An antibody Fv against a cation efflux system protein

The starting design is an antibody Fv modelled against a cation efflux system protein from Enterobacteriaceae, or possibly one domain of it. It sits on a helical patch, with the heavy chain making most of the contact and the light chain reaching in from the side. Every structure and binding effect here, however plausible, is only a computed prediction.

The target sequence is: MCRLALPGFIDKVYPLTVGDKVQKGTPLLDLTIPDWVEAQSEYLLLRETGGTATQTEGILERLRLAGMPEADIRRLIATQKIQTRFTLKAPNWMA

The starting heavy and light chains are: VH: QVQLQQWGAGLLKPSETLSLTCAVYGGPIHNELWSWIRQPPGKGLEWIGEITTSGITNYNPSLKSRVTISVDTSKNQFSLKLSSVTAADTAVYYCARITDNGNSLNFTNWGQGTLVTVSS VL: DVVMTQSPLSLPVTPGEPASISCRSSQSALDDDGKNLLDWYLQKPGQSPQLLIYLASNRASGVPDRFSGSGSGTDFTLKISRVEAEDVGVYYCMQLLDDRRTFGQGTKVEIK

Backbone model:
């Protein structure tokens, strides 16, 4: 499942020039994706109000399918804090 | 309050599959992160991987091709499988809970450990 | 690949004396918020590891104040101001940046 494009806002573009060395993890863009924010809020509310494992796992699966990175989903679960800004970072192949 | 108890076969032959189970007491398994760590005798700790009940995993790249971590929500348990074992996989294996402390994700609860020996 | 290097690997101590353990990371442990994602764990003889320090300098619940952590970026130190007999065991640092977890080799602290 490789569907990535969603409505969102670019909050910041990190300056890179031709010839710059880009290492893994170099910030490229900061994004806000309203559908991810809404789903995270729904997840946390349902978790707080005693929702079943099936209900909360269903929302997490929707986030995964909507393209939210798995590392960020793990962080949402562990911290119980909404991520409103997502920084897209350079993958290995850009180094 | 959360307690982890683990079990599984302690003696394997080369090429077999290591299989361990960790039961979670004092809290639900969903909405949490769970991990496996190992320690070869007389050596240091090595992180194996972690999982949520939504099926999202994160494995140590050095072991990724042989590791499967799974959750059974109905039993409040999670498990480790490590395929194609060799003597180098002889270690004490620990399950652990990962929790947040100031936006850091730390191992806060550990199982008792299970020695797995792979014959040479 | 992150390499965590501890020094010394073996540390015989006399009760009541201070002890210091060094941990060096091949890559910075600082996250985007300026926090050092660096833990210290103690494994007492015959026991599972236990968390001592998180975020380089914060003591975990129940950890005595004789334990302190310091450092930033790539160089970290765990200090025990007055070693007690119950402090024997193997101390591990662990970096957890970039969705990976890497332990140091361990420092064995034992009574001389």
């Amino acid at each position: 499942m490789c569907r990535l494009a969603l409505p969102g806002f670019i909050d910041k573009v990190y300056p890179l020039t031709v010839g710059d060395k880009v290492q893994k993890g170099t910030p490229l863009l900061d994004l806000t994706i309203p559908d991810w924010v809404e789903a995270q809020s729904e997840y946390l509310l349902l978790r707080e109000t005693g929702g079943t494992a099936t209900q909360t796992e269903g929302i997490l699966e929707r986030l995964r399918l909507a393209g939210m990175p798995e590392a960020d989903i793990r962080r949402l679960i562990a911290t119980q804090k909404i991520q409103t800004r997502f920084t897209l970072k350079a993958p290995n192949w850009m180094a | 309050q959360v307690q982890l108890q683990q079990w599984g076969a302690g003696l394997l032959k080369p090429s077999e599959t290591l299989s361990l189970t960790c039961a979670v007491y004092g809290g639900p398994i969903h909405n949490e992160l769970w991990s496996w760590i190992r320690q070869p005798p007389g050596k240091g700790l090595e992180w194996i991987g972690e999982i949520t009940t939504s099926g999202i995993t994160n494995y140590n790249p050095s072991l990724k091709s042989r590791v499967t971590i799974s959750v059974d929500t109905s039993k409040n348990q999670f498990s480790l499988k490590l395929s194609s074992v060799t003597a180098a996989d002889t270690a004490v294996y620990y399950c652990a809970r990962i929790t947040d402390n100031g936006n850091s994700l730390n191992f806060t609860n550990w199982g008792q450990g299970t020695l797995v020996t792979v014959s040479s | 690949d992150v390499v965590m290097t501890q020094s010394p690997l073996s540390l015989p101590v006399t009760p009541g004396e201070p002890a210091s353990i060094s941990c060096r990371s091949s890559q910075s442990a600082l996250d985007d918020d300026g926090k050092n994602l660096l833990d210290w764990y103690l494994q007492k003889p015959g026991q599972s590891p236990q968390l001592l320090i998180y975020l380089a300098s914060n003591r975990a619940s129940g950890v005595p104040d004789r334990f302190s952590g310091s450092g930033s970026g790539t160089d970290f130190t765990l200090k025990i101001s007055r070693v007690e007999a119950e402090d024997v065991g193997v101390y591990y640092c662990m970096q957890l940046l970039d969705d990976r977890r890497t332990f140091g080799q361990g420092t064995k602290v034992e009574i001389k």

Numbering runs sequentially along each chain and follows no antibody scheme. At the outset, the contacts gather around target Arg74. Heavy Leu33, Thr52, Ile56 and Asn58 lie against it, heavy Thr57 makes a backbone hydrogen bond to it, and light Asp99 forms a salt bridge with it. Heavy CDR-H3 reaches target Arg75, Ala78, Thr79 and Lys81. Farther out, light Asp32 pairs with target Lys89, while light Arg100 sits near the like charge of target Lys24. Each variant is built on the best design so far, the incumbent, and compared with it.

We begin with heavy Glu32→Lys, Leu33→Val and Glu50→Phe, for which the model reports impaired binding. Heavy Leu33, in CDR-H1, rests on target Arg74 and Ala78, and neither glutamate has a steady partner. The variant cannot be placed reliably, so we have no new contacts to read. Valine may be too short to fill the leucine's place, but the other mutations could matter as much.

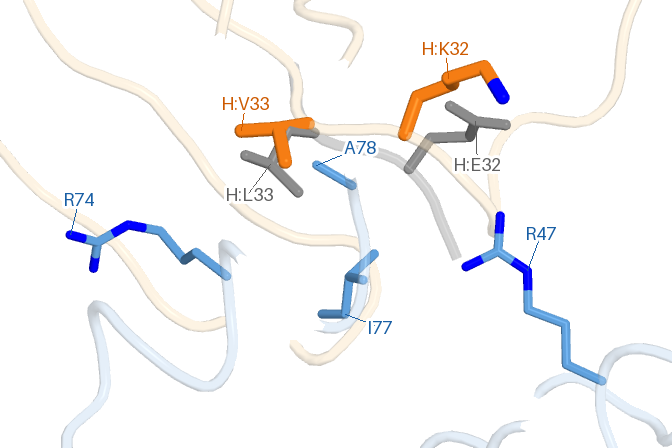
Heavy Leu33→Val and Glu32→Lys are laid onto the earlier pose near target Arg47, Arg74, Ile77 and Ala78, with old side chains gray, new ones orange and target residues blue. These views use one predicted model apiece and draw its polar contacts as dashes; the description keeps to bonds found in a majority of the models.

Next come heavy Asn31→Asp and Thr53→Arg, and honestly, this mutant looks like a step backward in the prediction. Heavy Asn31 only grazes target Arg47 and Ile77, and heavy Thr53 has no regular contact. Both mutations add charge, which is costly to bury without a partner, but with the pose uncertain that is only a guess.

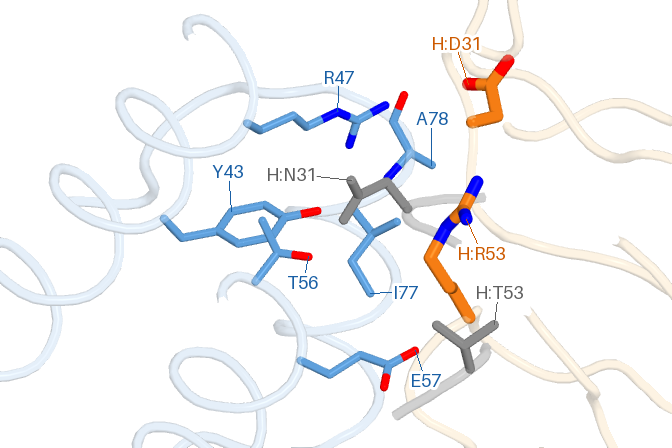
Heavy Asn31→Asp and Thr53→Arg are laid onto the earlier pose among target Tyr43, Arg47, Thr56 and Glu57.

With heavy His30→Tyr and Glu50→Tyr applied, predicted binding is reduced. Neither original residue holds the target steadily, and the variant finds no dependable pose. The old contacts do not explain this loss.

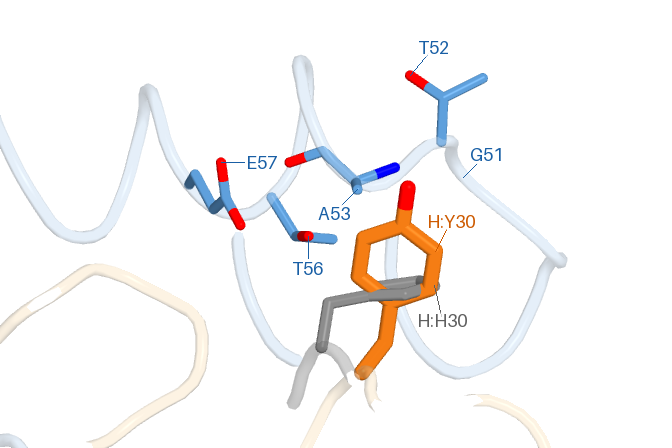
Heavy His30→Tyr is laid onto the earlier pose beside target Gly51, Thr52, Ala53 and Thr56.

The binder bearing heavy Asn31→Asp and light Asp99→Glu underperforms the incumbent in the model. Glutamate keeps the charge that light Asp99, in CDR-L3, offers target Arg74, but carries it one carbon farther out. The pose is unresolved, so we cannot tell whether the bridge survives. Heavy Asp31 has now appeared in two losing variants, though never alone.

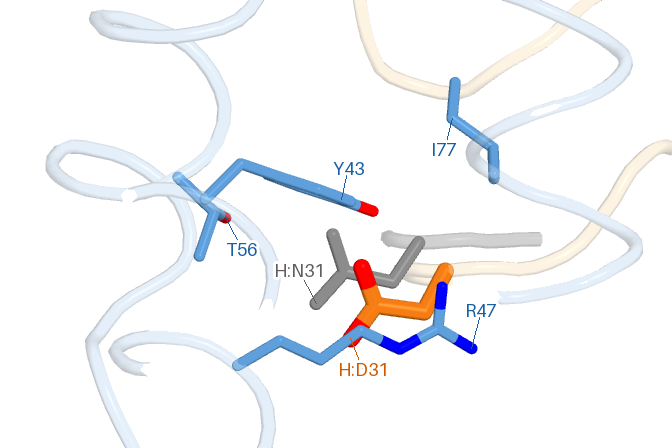
Heavy Asn31→Asp is laid onto the earlier pose near target Tyr43, Arg47, Thr56 and Ile77.

After heavy Asp100→Gln and light Asp32→Gly, computed binding deteriorates. Heavy Asp100 lies against target Thr79, and glutamine puts a longer side chain there. Glycine in CDR-L1 cannot make the salt bridge to target Lys89, and it may loosen the loop. Without a trustworthy pose, we cannot separate these effects.

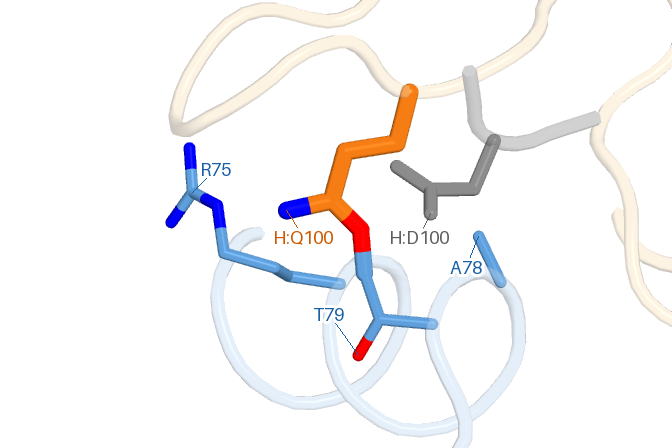
Heavy Asp100→Gln is shown with target Arg75, Ala78 and Thr79.

The predicted binding call for heavy Leu33→Pro and Ile56→Val is a loss. Heavy Ile56, in CDR-H2, covers target Glu70, Ile73 and Arg74, next to the surface under heavy Leu33. Both replacements trim nonpolar bulk, and proline also constrains the backbone. Poorer packing is a reasonable inference, although the model settles on no placement.

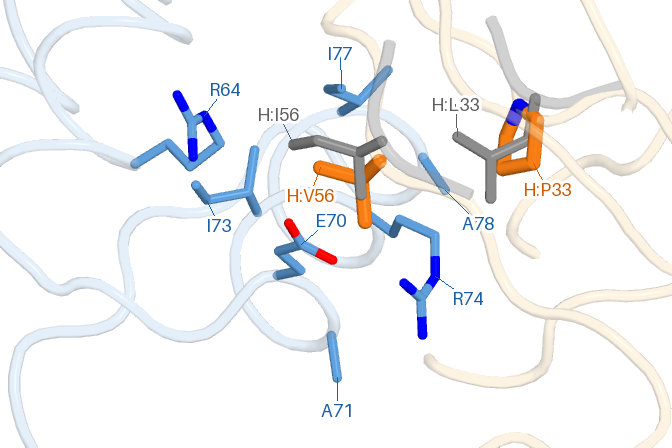
Heavy Ile56→Val and Leu33→Pro are laid onto the earlier pose over target Glu70, Ile73, Arg74, Ile77 and Ala78.

For heavy Thr57→Tyr and Asn58→Trp, the model output is impaired binding. Both original residues meet target Arg74, the threonine through a backbone hydrogen bond. Aromatic rings can stack well on arginine, but these two may be too large for this stretch of CDR-H2. The variant's position is too uncertain to check.

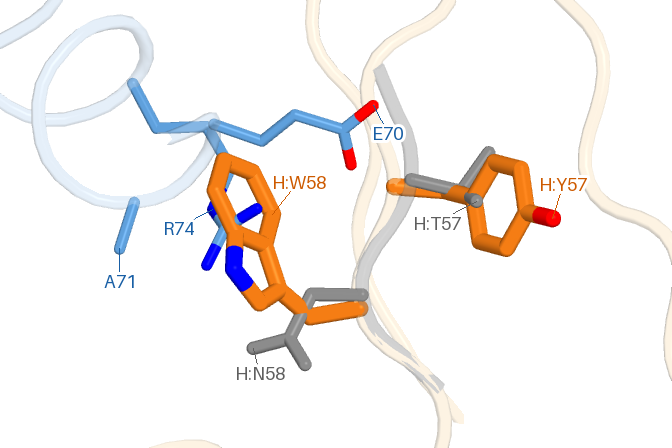
Heavy Asn58→Trp and Thr57→Tyr are laid onto the earlier pose near target Glu70, Ala71 and Arg74.

Now take heavy Leu33→Trp with Glu50→Tyr. Frankly, the prediction looks like a setback, again without a convincing pose. Tryptophan may crowd the space that leucine fills against target Arg74 and Ala78. However, this is also the third losing variant with a ring at heavy position 50, so either mutation could be responsible.

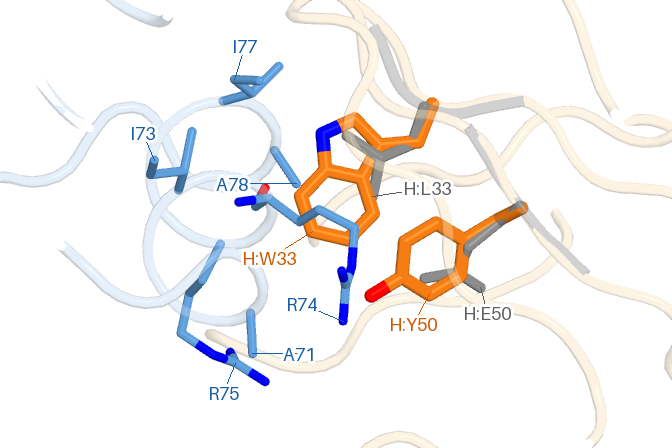
Heavy Leu33→Trp and Glu50→Tyr are laid onto the earlier pose facing target Ile73, Arg74, Ile77 and Ala78.

With heavy Thr52→Val and Asp100→Gly applied, binding is predicted to be enhanced. Valine swaps the threonine's hydroxyl for a methyl group, keeping the contact with nonpolar target Ile77 but losing that with target Arg74. Heavy Gly100 trades the contact with target Thr79 for a backbone-to-backbone hydrogen bond with target Ala78. Perhaps removing the side chain lets the loop come closer, as glutamine could not.

The neighbors shift too. Heavy Glu50 now meets target Arg74 and heavy Ser54 meets target Glu57, while heavy Ile56 and Thr57 let go of that arginine. We cannot divide the credit between the mutations, and both are carried forward in the new incumbent.

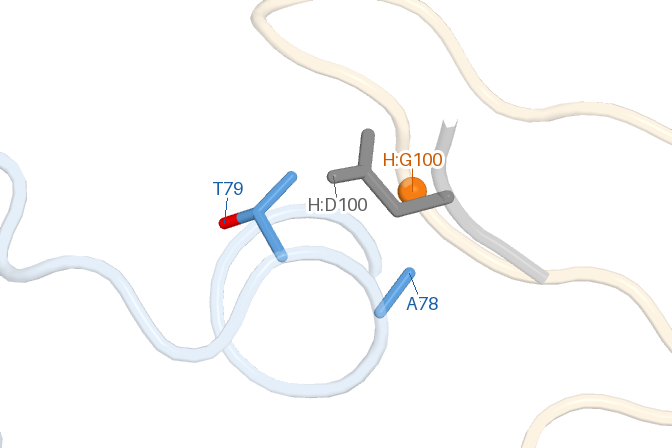
Heavy Asp100→Gly is shown beside target Ala78 and Thr79.

The binder bearing heavy Glu32→Asp, heavy Leu33→Lys and light Asp33→Asn falls far below the incumbent in predicted binding. The two acidic residues make only glancing contacts, whereas heavy Leu33 now lies against target Arg74, Ile77 and Ala78. No reliable pose emerges. My suspicion falls on the lysine, which would put a positive charge on a nonpolar patch beside an arginine, but it is not tested alone.

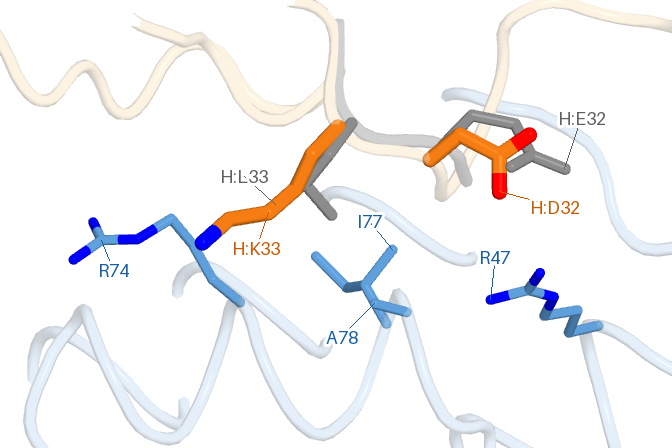
Heavy Leu33→Lys and Glu32→Asp are laid onto the earlier pose near target Arg47, Arg74, Ile77 and Ala78.

After heavy Glu32→Gln, heavy Thr53→Ser and light Ala29→Leu, modelled binding remains comparable. Glutamine brushes target Arg47 and Ile77 just as glutamate does. Serine turns the threonine's packing against target Glu57 into a hydrogen bond, which may be an even trade. Light position 29 has no steady contact either way. The incumbent stays.

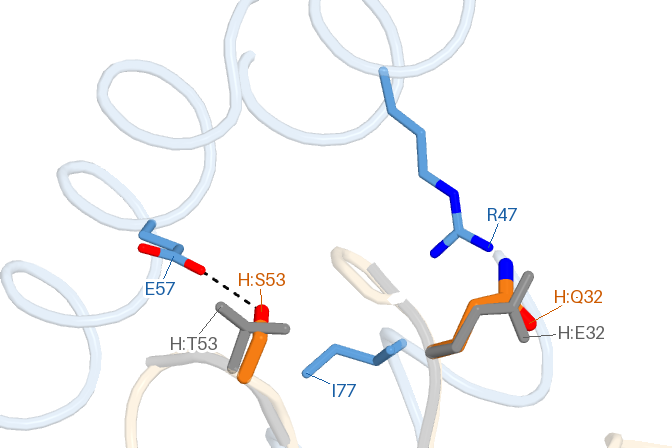
Heavy Glu32→Gln and Thr53→Ser are shown with target Arg47, Glu57 and Ile77.

For heavy Gly55→Ser, light Asp32→Asn and light Arg101→Tyr, the predicted binding call is a gain. Serine gives a previously idle position a hydroxyl that hydrogen-bonds to target Glu61. Nearby, heavy Ser54 goes from resting on target Glu57 to hydrogen-bonding with it, and heavy Val52 and light Asp99 settle against target Arg74. Light position 101 has no steady target contact before or after.

Notice that light Asn32 gives up the salt bridge to target Lys89, so that bridge appears dispensable here. Small hydrogen-bond donors facing the target's glutamates may explain the gain, though no mutation is isolated. All three join the incumbent.

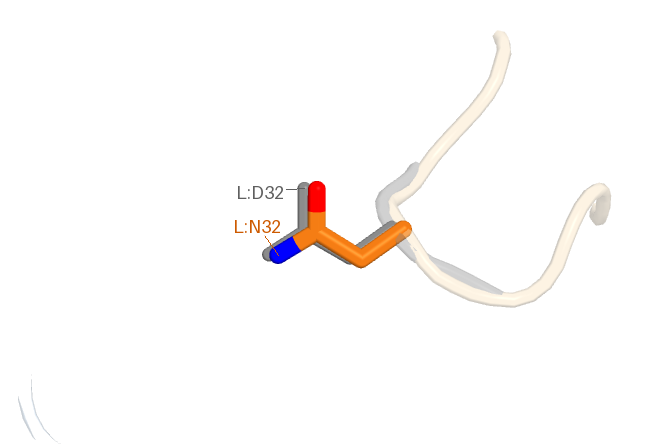
Light Asp32→Asn is shown with the old binder laid onto the new pose and no target residue near enough to draw.

The model output for heavy Glu50→Trp and Ile56→His is impaired binding. In the incumbent, heavy Glu50 forms a salt bridge with target Arg74, and tryptophan keeps only the packing. Heavy Ile56 spans target Arg64, Glu70 and Ile73, of which histidine keeps only Arg64. Light Asp99 also stops lying against target Arg74. New hydrogen bonds from heavy His30 and Thr53 apparently do not make up for this thinner center, and we keep the incumbent.

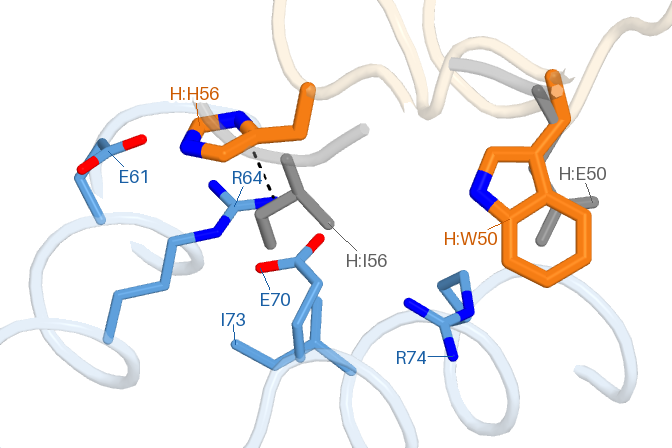
Heavy Ile56→His and Glu50→Trp are shown with target Arg64, Glu70, Ile73 and Arg74.

Then we have heavy Glu50→Leu, Ser55→Arg and Ile56→Glu, and honestly, the prediction looks like a wash. Leucine also keeps the packing on target Arg74 without the salt bridge. Heavy Arg55 bridges to target Glu57 and Glu61 but approaches the like charge of target Arg64. Heavy Glu56 touches target Arg64 and Glu70, loses Ile73, and sits near the negative charges of Glu61 and Glu70. Attractions and penalties plausibly cancel, and nothing is carried forward.

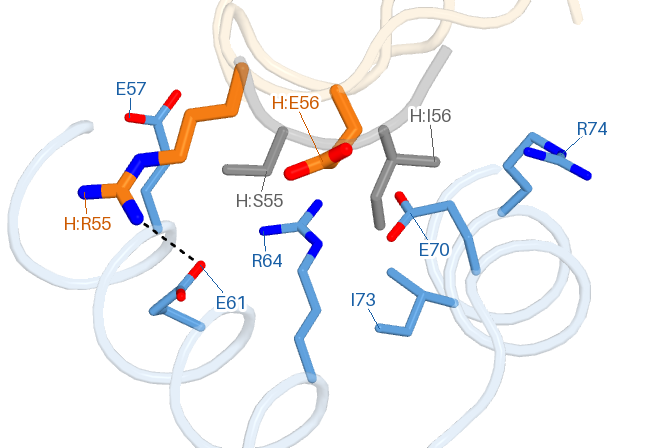
Heavy Ile56→Glu and Ser55→Arg are shown among target Glu57, Glu61, Arg64 and Glu70.

With heavy Gly102→Ser and light Asp99→Arg applied, binding is presumably maintained, going by the model. Heavy position 102 skims target Thr79 either way. The charge reversal costs light position 99 its bridge to target Arg74, but the arginine pairs with target Glu70 instead and rests on target Ala71. Meanwhile, light Tyr101 gains a hydrogen bond to target Arg74. With both charges on offer, one partner seems able to replace another. The incumbent is unchanged.

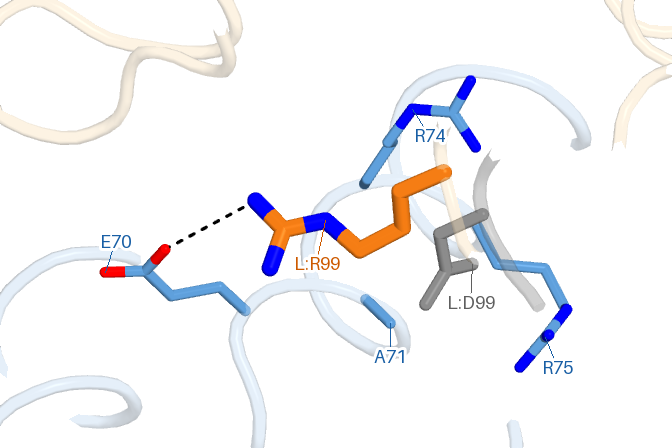
Light Asp99→Arg is shown with target Glu70, Ala71, Arg74 and Arg75.

The binder bearing heavy Pro28→Leu and Glu32→Tyr outperforms the incumbent in the prediction. Leucine just reaches target Gly50 and Gly51, where proline has no steady contact, and tyrosine brushes target Arg47 as well as the Ile77 that glutamate grazes. The larger change is at heavy His30, which hydrogen-bonds to the backbone of target Gly51 and Ala53 and lies against target Thr52. Heavy Asn31 loses its hydrogen bonds to target Tyr43 and Thr56.

The bond to target Gly51 also appears in the previous three variants, so it is unlikely to explain the gain alone. I infer that the pair reseats CDR-H1 more fully against the target's loop. Both mutations are kept.

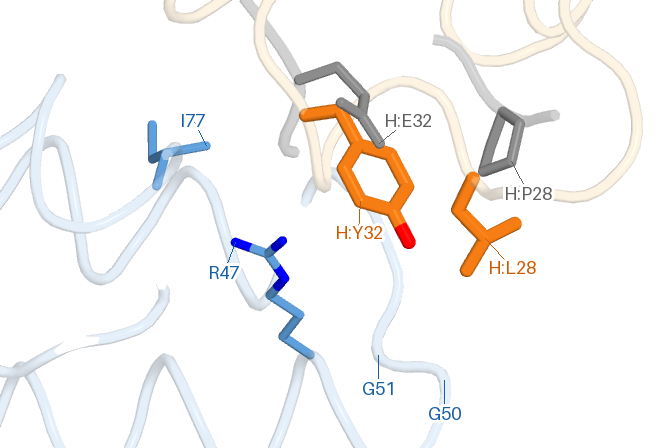
Heavy Glu32→Tyr and Pro28→Leu are shown near target Arg47, Gly50, Gly51 and Ile77.

That variant is the best overall. It carries heavy Pro28→Leu, Glu32→Tyr, Thr52→Val, Gly55→Ser and Asp100→Gly, with light Asp32→Asn and Arg101→Tyr. Its predicted binding is far better than that of the start, although the modelled interface is only moderately certain.

Its sequences are: VH: QVQLQQWGAGLLKPSETLSLTCAVYGGLIHNYLWSWIRQPPGKGLEWIGEIVTSSITNYNPSLKSRVTISVDTSKNQFSLKLSSVTAADTAVYYCARITGNGNSLNFTNWGQGTLVTVSS VL: DVVMTQSPLSLPVTPGEPASISCRSSQSALDNDGKNLLDWYLQKPGQSPQLLIYLASNRASGVPDRFSGSGSGTDFTLKISRVEAEDVGVYYCMQLLDDRYTFGQGTKVEIK

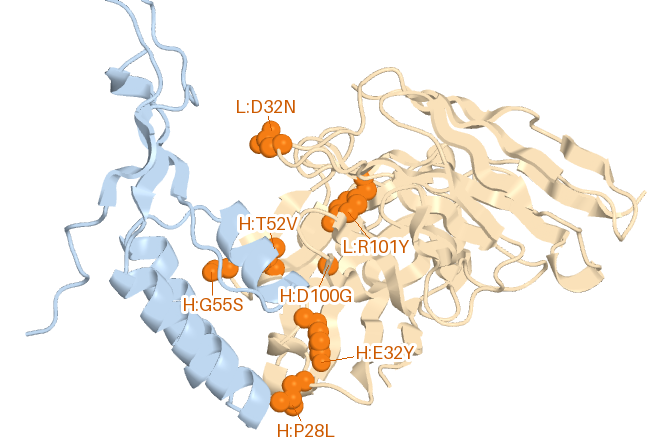
The whole final complex is shown with the target pale blue, the binder pale orange and the side chains that differ from the start as orange spheres.

So what does this target want? The predictions favor surrounding target Arg74, with heavy Glu50 and light Asp99 supplying negative charge, light Tyr101 a hydrogen bond, and heavy Val52 and Leu105 nonpolar contact. Either salt bridge can be given up without a net predicted loss in variants that gain others. Beside that center, they favor medium-sized aliphatic side chains, with heavy Leu33 on target Ile77 and Ala78 and heavy Ile56 over target Arg64, Glu70 and Ile73.

Around the edge, the model prefers glycine at heavy position 100 for a backbone bond to target Ala78, and small hydroxyl residues at heavy positions 53 to 55 near target Glu57 and Glu61, although the Ser55 bond is not among the final contacts. Heavy His30 holds target residues 51 to 53, and heavy Asn31 meets target Arg47.

The predictions argue against replacing heavy Leu33, especially with lysine, against aromatic rings at heavy positions 50, 57 and 58, and against aspartate at heavy position 31. Each of those mutations comes with others, so treat them as cautions rather than isolated effects.